The target was RNA polymerase sigma-B factor from Glycomyces, or possibly one domain of it.

Target sequence: MLVQHLPVPSTPTRADEFTPLLAQLQGLADGDPRAGLVREEVVIAAVPLLHHIAYRFTGRGLPQDQLLEIAAAALNAAVDRFTQARSGDFLAYAVPRIADELRRRCHTES

Starting nanobody, numbered sequentially along the chain: QVQLVESGGGLVQAGGSLRLSCAASGFTLDVKYMYWYRQAPGKEREWVAAISSLSDRTRYADSVKGRFTISRDNAKNTVYLQMNSLKPEDTAVYYCNVLVYDDGGGYTSYWGQGTQVTVSA

Structure prediction before any mutation:
């Protein structure tokens, strides 16, 4: 009896898109020039997330392009600090930190 | 002087195709990450597509996946957005954007002035 596999619907950006990239970064020796390339791939994968988070801060005194710049920098900092104990939960770790940095910058920019 | 100039927009019937171009000056695209965004009337600007600096690695918003293709031509210092099977909901001003890493650990964003795409029913 052949079991038909139902199509899986397309999912939005998920934390598991980041897992292989973070593993690549962790596997690179200190000073490996490929680290910058992998970090840029993290940013590209996160663009829908960065856009979504940054737009929640629209109208708080910073233009949208500056909000995106801040969000990308905060993402990069979260990558640096993320621990393996949080595998599969990178977004749960990163999102509050990105939002906190955006909030902080909106309060200090005038 | 970094500049991004979009072109190729216009009026097209639903189901049609357009190719947008973004010509860069003041930097070389082969070392930058390039994005397309769009903004429909009365809506927030939304991301559409991205292309990495080192390869043909691409990302697309779900709403355009399978219909739009981002590409680049480093010899012309230009990034493209091929838009097929256009729908009225694709009507927007389309912007190209580059996000440049700076030495201080941050990013600087550069935007073009946009090109209008109008898709009639």
């Amino acid at each position: 009896m052949l079991v038909q596999h139902l199509p899986v619907p397309s999912t939005p950006t998920r934390a598991d898109e980041f897992t292989p990239l973070l593993a690549q970064l962790q596997g690179l020796a200190d000073g490996d020039p490929r680290a910058g390339l992998v970090r840029e791939e993290v940013v590209i994968a996160a663009v829908p997330l960065l856009h979504h988070i940054a737009y929640r801060f629209t109208g708080r005194g910073l233009p949208q392009d500056q909000l995106l710049e801040i969000a990308a920098a905060a993402l990069n900092a979260a990558v640096d600090r993320f621990t393996q104990a949080r595998s599969g939960d990178f977004l749960a770790y990163a999102v509050p930190r990105i939002a906190d940095e955006l909030r902080r910058r909106c309060h200090t920019e005038s | 002087q970094v500049q991004l100039v979009e072109s190729g927009g216009g009026l097209v019937q639903a189901g049609g195709s357009l190719r947008l171009s973004c010509a860069a000056s003041g930097f070389t695209l082969d070392v930058k990450y390039m994005y397309w965004y769009r903004q429909a009337p009365g809506k927030e600007r939304e991301w559409v597509a991205a292309i990495s600096s080192l390869s043909d690695r691409t990302r697309y918003a779900d709403s355009v996946k399978g219909r739009f293709t981002i590409s680049r031509d480093n010899a012309k210092n230009t990034v493209y957005l091929q838009m097929n099977s256009l729908k009225p909901e694709d009507t927007a001003v389309y912007y190209c954007n580059v996000l440049v890493y700076d030495d201080g650990g941050g990013y600087t964003s550069y935007w073009g002035q946009g090109t209008q795409v109008t898709v009639s029913a």

All structures and binding changes here were computed predictions rather than measurements.

The first variant was R57H/Y107N/T108I/S109T. The binder's Arg57 had formed a salt bridge with target Glu41, its Tyr107 had rested on Ala72 and Ala73, and its Ser109 had hydrogen-bonded to Glu69, which Thr108 only grazed. With these swaps, the binder's predicted hold on the target loosened. No reliable placement emerged, so the cause was unclear. The starting design remained the parent sequence, the best so far and the basis for the next variant.

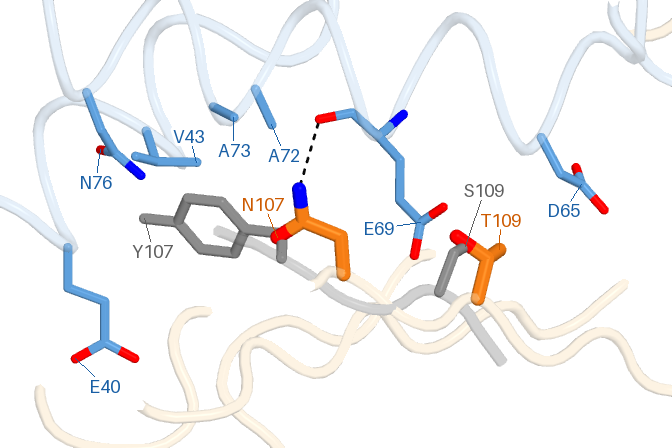
Y107N and S109T near target Glu69, Ala72 and Ala73, with old side chains gray, new ones orange and target residues blue. In every panel, a dashed line is a polar contact in that particular model; only those that persist from model to model count as bonds in the text.

D30S/R57V/D103G/G105N again replaced the binder's Arg57, along with Gly105, which brushed target Ala73, and two aspartates without steady contacts. The modeled complex suggested weaker binding than the parent's. Its geometry was too uncertain to single out a swap.

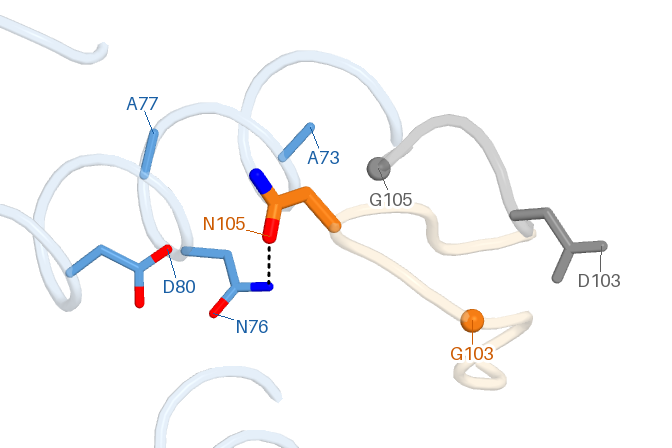
G105N and D103G with target Ala73, Asn76 and Asp80.

R57H/R59K/L99F/T108I changed the same arginine and three binder residues in light contact: Arg59 with target Ile44 and Ala45, Leu99 with Glu69 and Ala72, and Thr108 with Glu69. Predicted binding dropped, again without a trustworthy pose. These early variants all removed Arg57, but never alone, so they could not show that it was required.

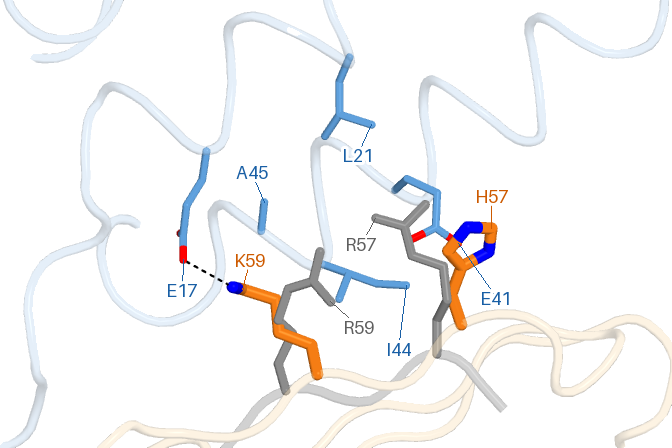
R57H and R59K with target Glu17, Glu41 and Ile44.

Y33L replaced a CDR1 tyrosine that lay against target Glu40 and Ile44. Against the parent sequence, it was predicted to make a better binder. Leu33 kept those contacts and added target Val43, while the binder's Tyr37 gained a hydrogen bond to His51 and its Arg57 a salt bridge to Glu17. A compact, branched side chain probably fitted this partly hydrophobic patch better than a broad ring. The swap was carried forward.

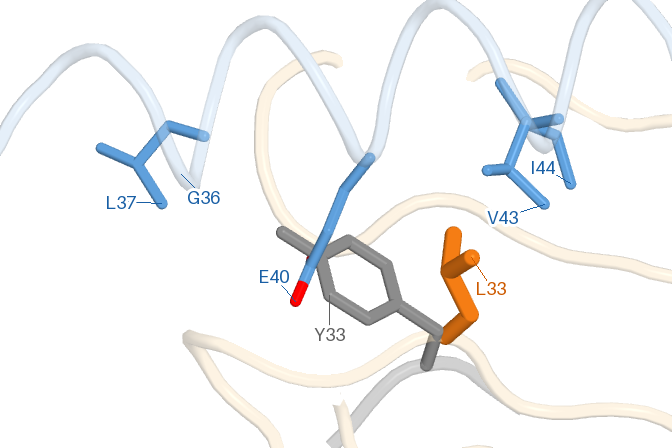
Y33L with target Glu40, Val43 and Ile44.

M34G/D56S altered two binder residues with no steady target contact. The predicted hold tightened. Gly34 still made none, but Ser56 hydrogen-bonded to target Glu41, and the binder's Arg57 settled against Ala45. Trading a negative charge for a hydroxyl plausibly suited the neighboring glutamate, although Gly34 may also have contributed. Both swaps joined the parent sequence.

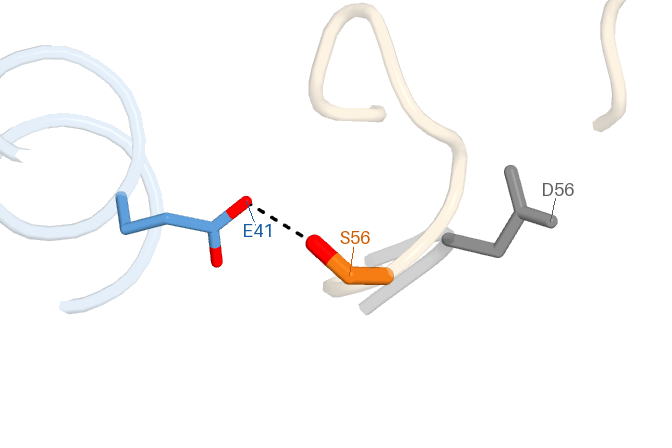
D56S with target Glu41.

In L33Y/Y35W/S53G/R59T, the binder's Leu33 had covered target Glu40, Val43 and Ile44, and its Tyr35 had met Val47. Its Ser53 had hydrogen-bonded to Glu40, and its Arg59 had paired with Glu17 while lying along Ile44 and Pro48. The model suggested much weaker binding. Tyr33 missed target Ile44, Trp35 moved to Leu68, and the bonds from binder positions 53, 56 and 59 disappeared. Losing these links to the target's glutamates probably hurt, and the parent stood.

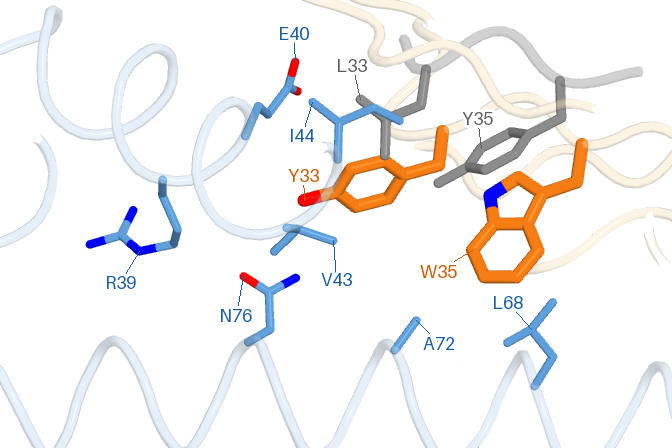
L33Y and Y35W with target Glu40, Val43, Ile44 and Leu68.

V31T changed a binder valine that only skimmed target Glu40. Predicted binding stayed about level. The similarly shaped threonine was just as peripheral, which probably left its hydroxyl little to do. The parent kept valine.

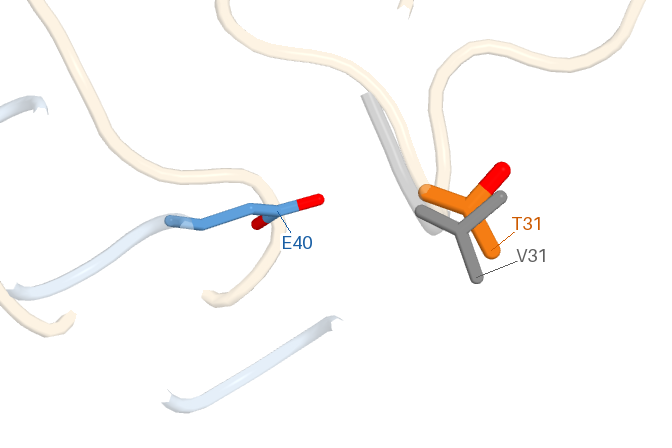
V31T with target Glu40.

R57I/R59K/Y107F/T108D came next. The binder's Arg57 had bridged target Glu17 and Glu41, its Arg59 had paired with Glu17, its Tyr107 had lain on Ala72 and Ala73, and its Thr108 had grazed Glu69. The set was predicted to leave a poorer binder. Lys59 preserved its salt bridge, but Ile57 offered only nonpolar contact, Phe107 shifted toward target Glu40 and Val43, and the binder's Ser53 lost its bonds to Glu40. Asp108 also put a negative charge near target Glu69, another possible cost.

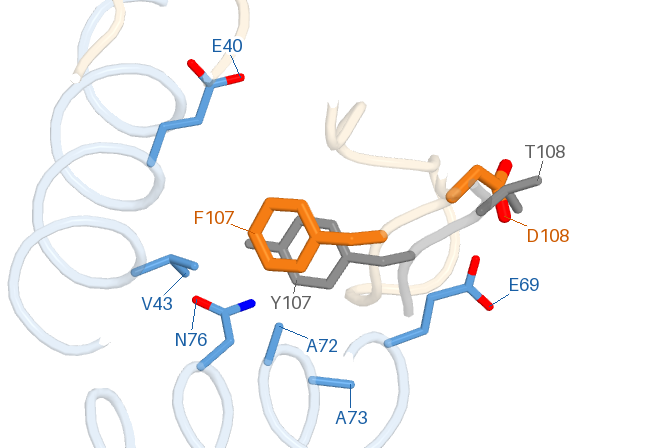
Y107F and T108D with target Glu40, Val43, Glu69 and Ala72.

R57A/D103G/G105Y/G106S removed the binder's Arg57 with its salt bridges, and Asp103, which had no steady partner. Its Gly105 and Gly106 had brushed target Ala73, the former also Asn76. The predicted hold tightened. Tyr105 spread across target Asn76, Ala77 and Asp80 and hydrogen-bonded to Asp80. Ala57 nestled against target Glu41 and Ile44, and the binder's Arg59 gained a bond to the backbone of Ala45, though its Ser52 lost one to Glu41. The ring's added reach was a plausible source of the gain, and Arg57 was dispensable in this combination. This became the parent sequence.

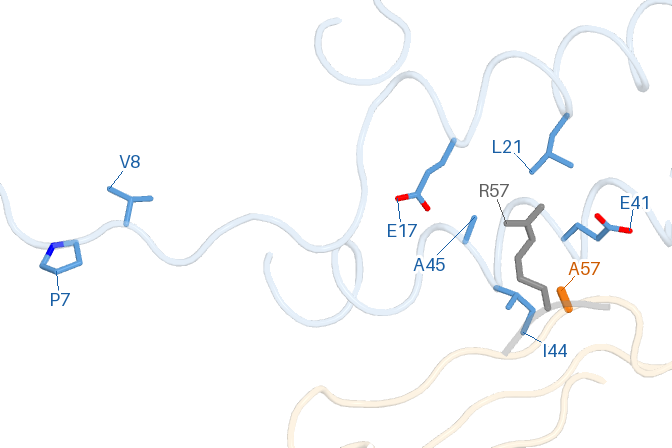
R57A with target Glu17, Glu41 and Ile44.

L33K/Y105S replaced the binder's leucine on target Glu40, Val43 and Ile44 and its new tyrosine at Asp80. The modeled complex suggested far weaker binding. Lys33 lost target Val43, Ser105 merely brushed Ala73, and the binder shifted, breaking the bonds from its Ser53 and Ser56. Any attraction between lysine and the nearby glutamates apparently could not repay the lost packing.

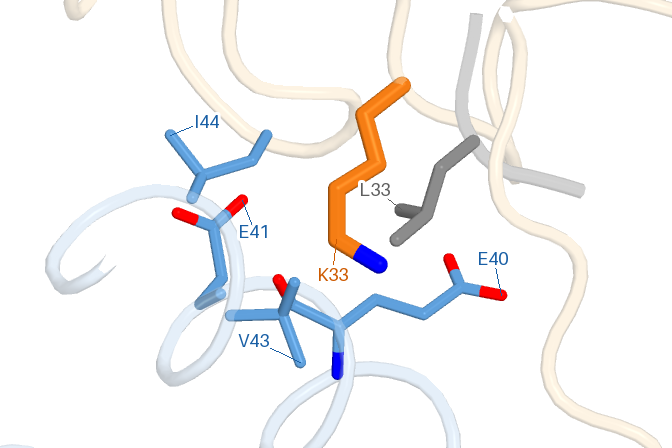
L33K with target Glu40, Val43 and Ile44.

V31I/Y105G changed the binder's Val31, at the edge of target Glu40, and again its Tyr105. Predicted binding dropped. Ile31 made no steady contact, Gly105 gave up the target's Asn76 to Asp80 patch, and the binder's Tyr107 came away from Glu69 and Ala73. This suggested that Tyr105 both covered surface and steadied its neighbor in CDR3.

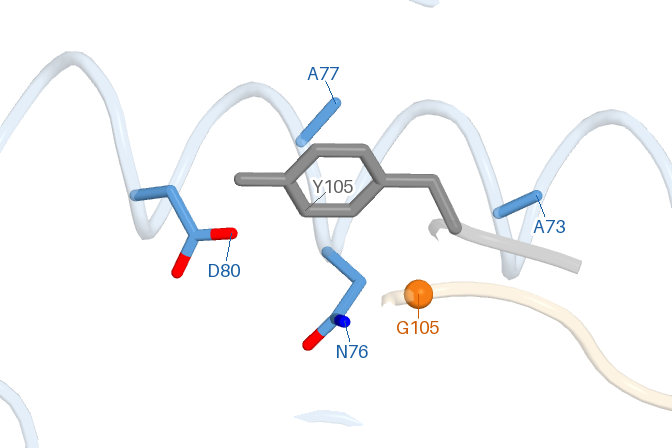
Y105G with target Asn76, Ala77 and Asp80.

L33P/S53H altered two binder residues at target Glu40, the leucine lying against it and the serine bonded to it through backbone and side chain. The pair was predicted to make a poorer binder. The pose moved: Pro33 missed target Val43, His53 bonded to Glu41 instead, and the binder's Ser56 lost its own bond there. The new contacts seemingly did not make up for the displaced ones.

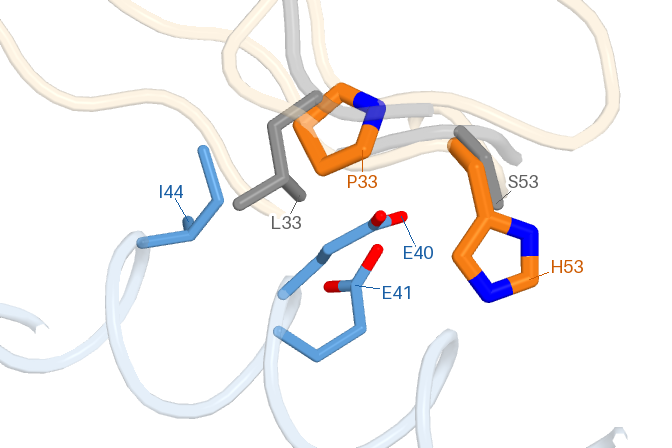
S53H and L33P with target Glu40, Glu41 and Ile44, the old binder laid onto the new pose.

I51T/S52I changed two CDR2 residues that lightly touched target Ile44, with Ser52 also near Glu40. The predicted hold loosened sharply, and no dependable pose remained. Such faint contacts did not explain the loss, though the swaps may have distorted or crowded the loop.

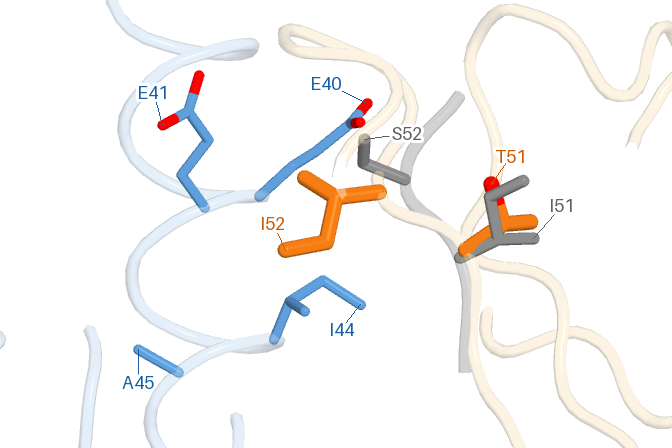
S52I and I51T with target Glu40 and Ile44, the variant laid onto the parent's pose.

L33Y/Y35S/A57G/S106N replaced the binder's Leu33, Tyr35 and Ala57, which together covered target Glu40, Glu41, Val43, Ile44 and Val47, plus Ser106 beside Ala73. The model suggested much weaker binding and could not place the binder with confidence. Restoring Tyr33 undid an earlier gain, and the smaller residues at 35 and 57 may have left gaps.

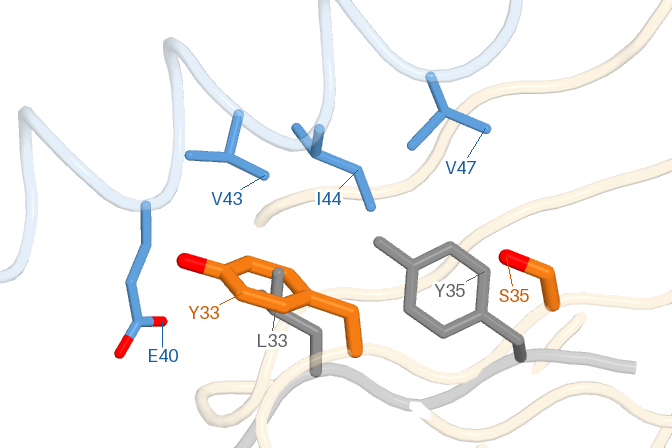
L33Y and Y35S with target Val43, Ile44 and Val47.

L54T changed a binder leucine resting on target Leu37. Predicted binding stayed about level. Thr54 only skimmed target Leu37 and Glu40, so that hydrophobic contact seemed to be worth little. The parent sequence was unchanged.

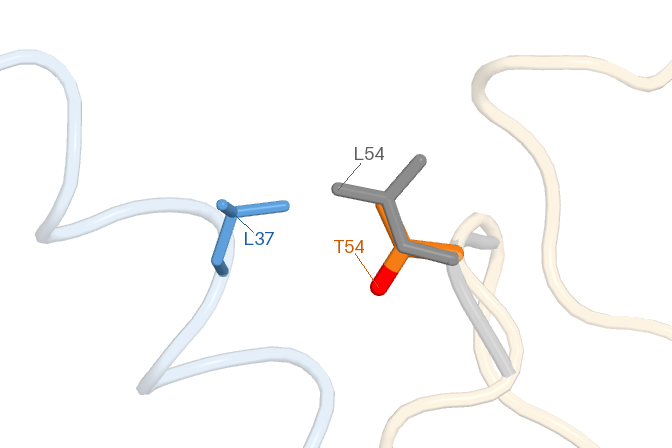
L54T with target Leu37.

In G34V/A57L/L99M/Y105T, the binder's Gly34 had lacked a steady partner and its Leu99 had grazed target Glu69 and Ala72. Its Ala57 had met Glu41 and Ile44, and its Tyr105 had reached Asp80. The result was predicted to be a far poorer binder. Leu57 lay on target Ile44 and Ala45 and Met99 on Glu69, but Thr105 fell short of Asp80, and the binder shifted, losing bonds from its Ser53 and Ser56. The missing ring and added bulk in CDR2 were both plausible causes.

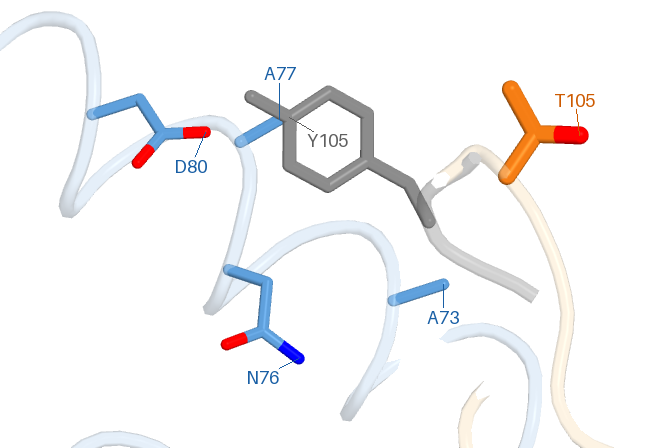
Y105T with target Asn76, Ala77 and Asp80.

V31I/I51F enlarged two binder residues in faint contact with target Glu40 and Ile44, respectively. The predicted hold loosened greatly, leaving no credible pose. Position 51 usually faces into a nanobody's core, so phenylalanine might have disturbed the support for CDR2.

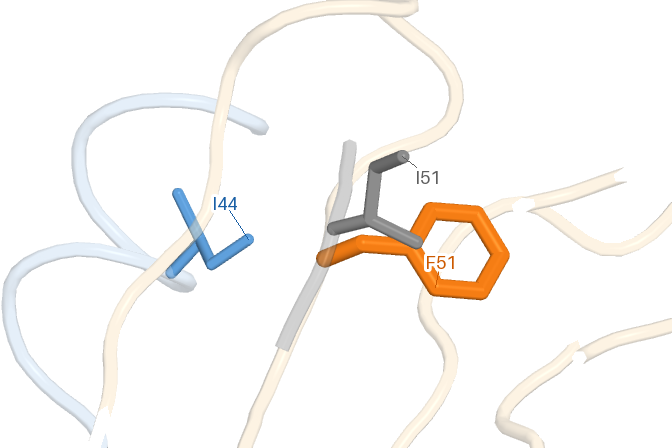
I51F with target Ile44.

S52R/Y101F/Y105D/Y107F changed the binder's lightly engaged Ser52, its Tyr101, which had no steady contact, and the tyrosines bonded to target Asp80 and Asn76. The modeled complex suggested far weaker binding, with an unreliable geometry. Both bonding hydroxyls were gone, and Asp105 could have been repelled by target Asp80, although no swap was isolated.

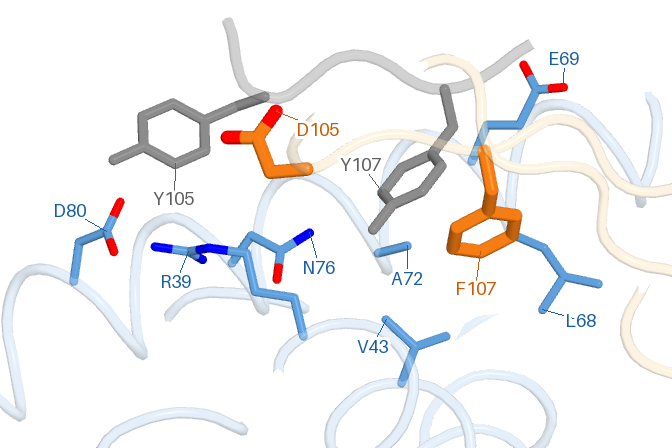
Y107F and Y105D with target Glu69, Asn76 and Asp80.

In K32A/L54T/L99M/G104S, the binder's Lys32 had grazed target Glu40, its Leu54 had rested on Leu37, its Leu99 had skimmed Glu69 and Ala72, and its Gly104 had lacked a steady partner. Predicted binding rose. Ala32 and Ser104 made no steady contacts, Thr54 and Met99 made only light ones, and the binder's Leu33 eased off target Ile44. The contacts did not explain the gain, and L54T alone had changed little. All four swaps were kept.

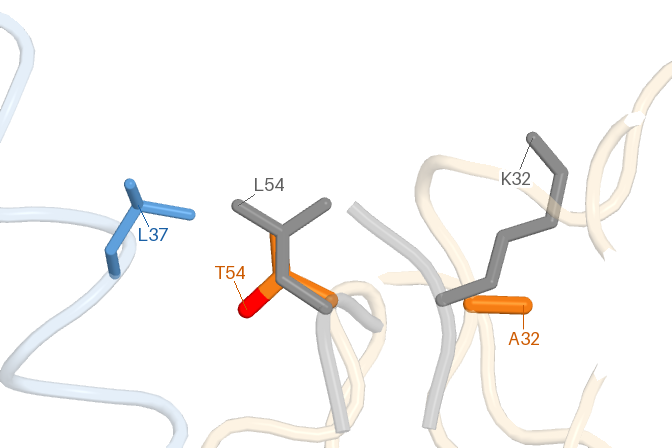
L54T and K32A with target Leu37.

This variant was the best overall, predicted to bind far better than the starting design and modeled with a confident interface.

Final sequence: QVQLVESGGGLVQAGGSLRLSCAASGFTLDVALGYWYRQAPGKEREWVAAISSTSSATRYADSVKGRFTISRDNAKNTVYLQMNSLKPEDTAVYYCNVMVYDGSYSYTSYWGQGTQVTVSA

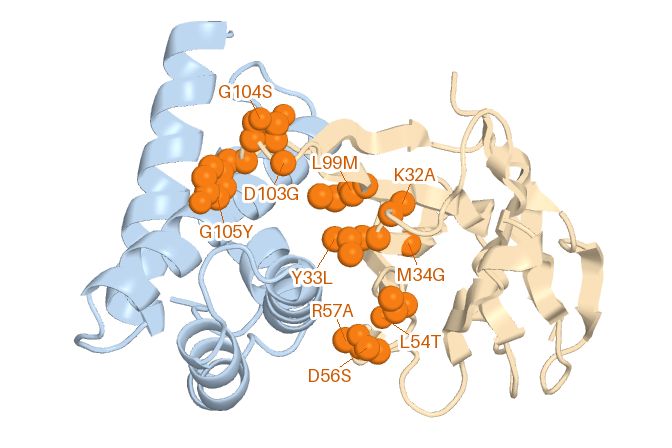
The whole final complex, with the target pale blue, the binder pale orange and side chains that differ from the start as orange spheres.

Against this target, the predictions favored compact side chains along the Glu40 to Ile44 stretch: leucine at binder position 33, alanine at 57, and serines at 53 and 56 to hydrogen-bond with Glu40 and Glu41. The binder's Arg59 supplied a long, positive side chain for target Glu17. In CDR3, they favored tyrosines at 105 and 107, laying rings over target Ala72, Ala73 and Ala77 and offering hydroxyls to Asp80 and Asn76, with Ser109 bonded to Glu69. Only the preference for Leu33 was isolated by a single swap.

The binder's framework also carried the modeled interface, though it was never varied. Trp47 covered target Val47, Pro48 and His51, while Tyr37, Asp62 and Trp111 bonded to His51, Thr11 and Asp65, respectively.

The predictions disfavored tyrosine at binder position 33 and, within combined swaps, lysine or proline there, replacing Tyr35 or Tyr105, changing Ile51 or Ser52, and placing aspartate beside the target's acidic residues. Binder positions 31 and 54 each accepted threonine with little predicted effect.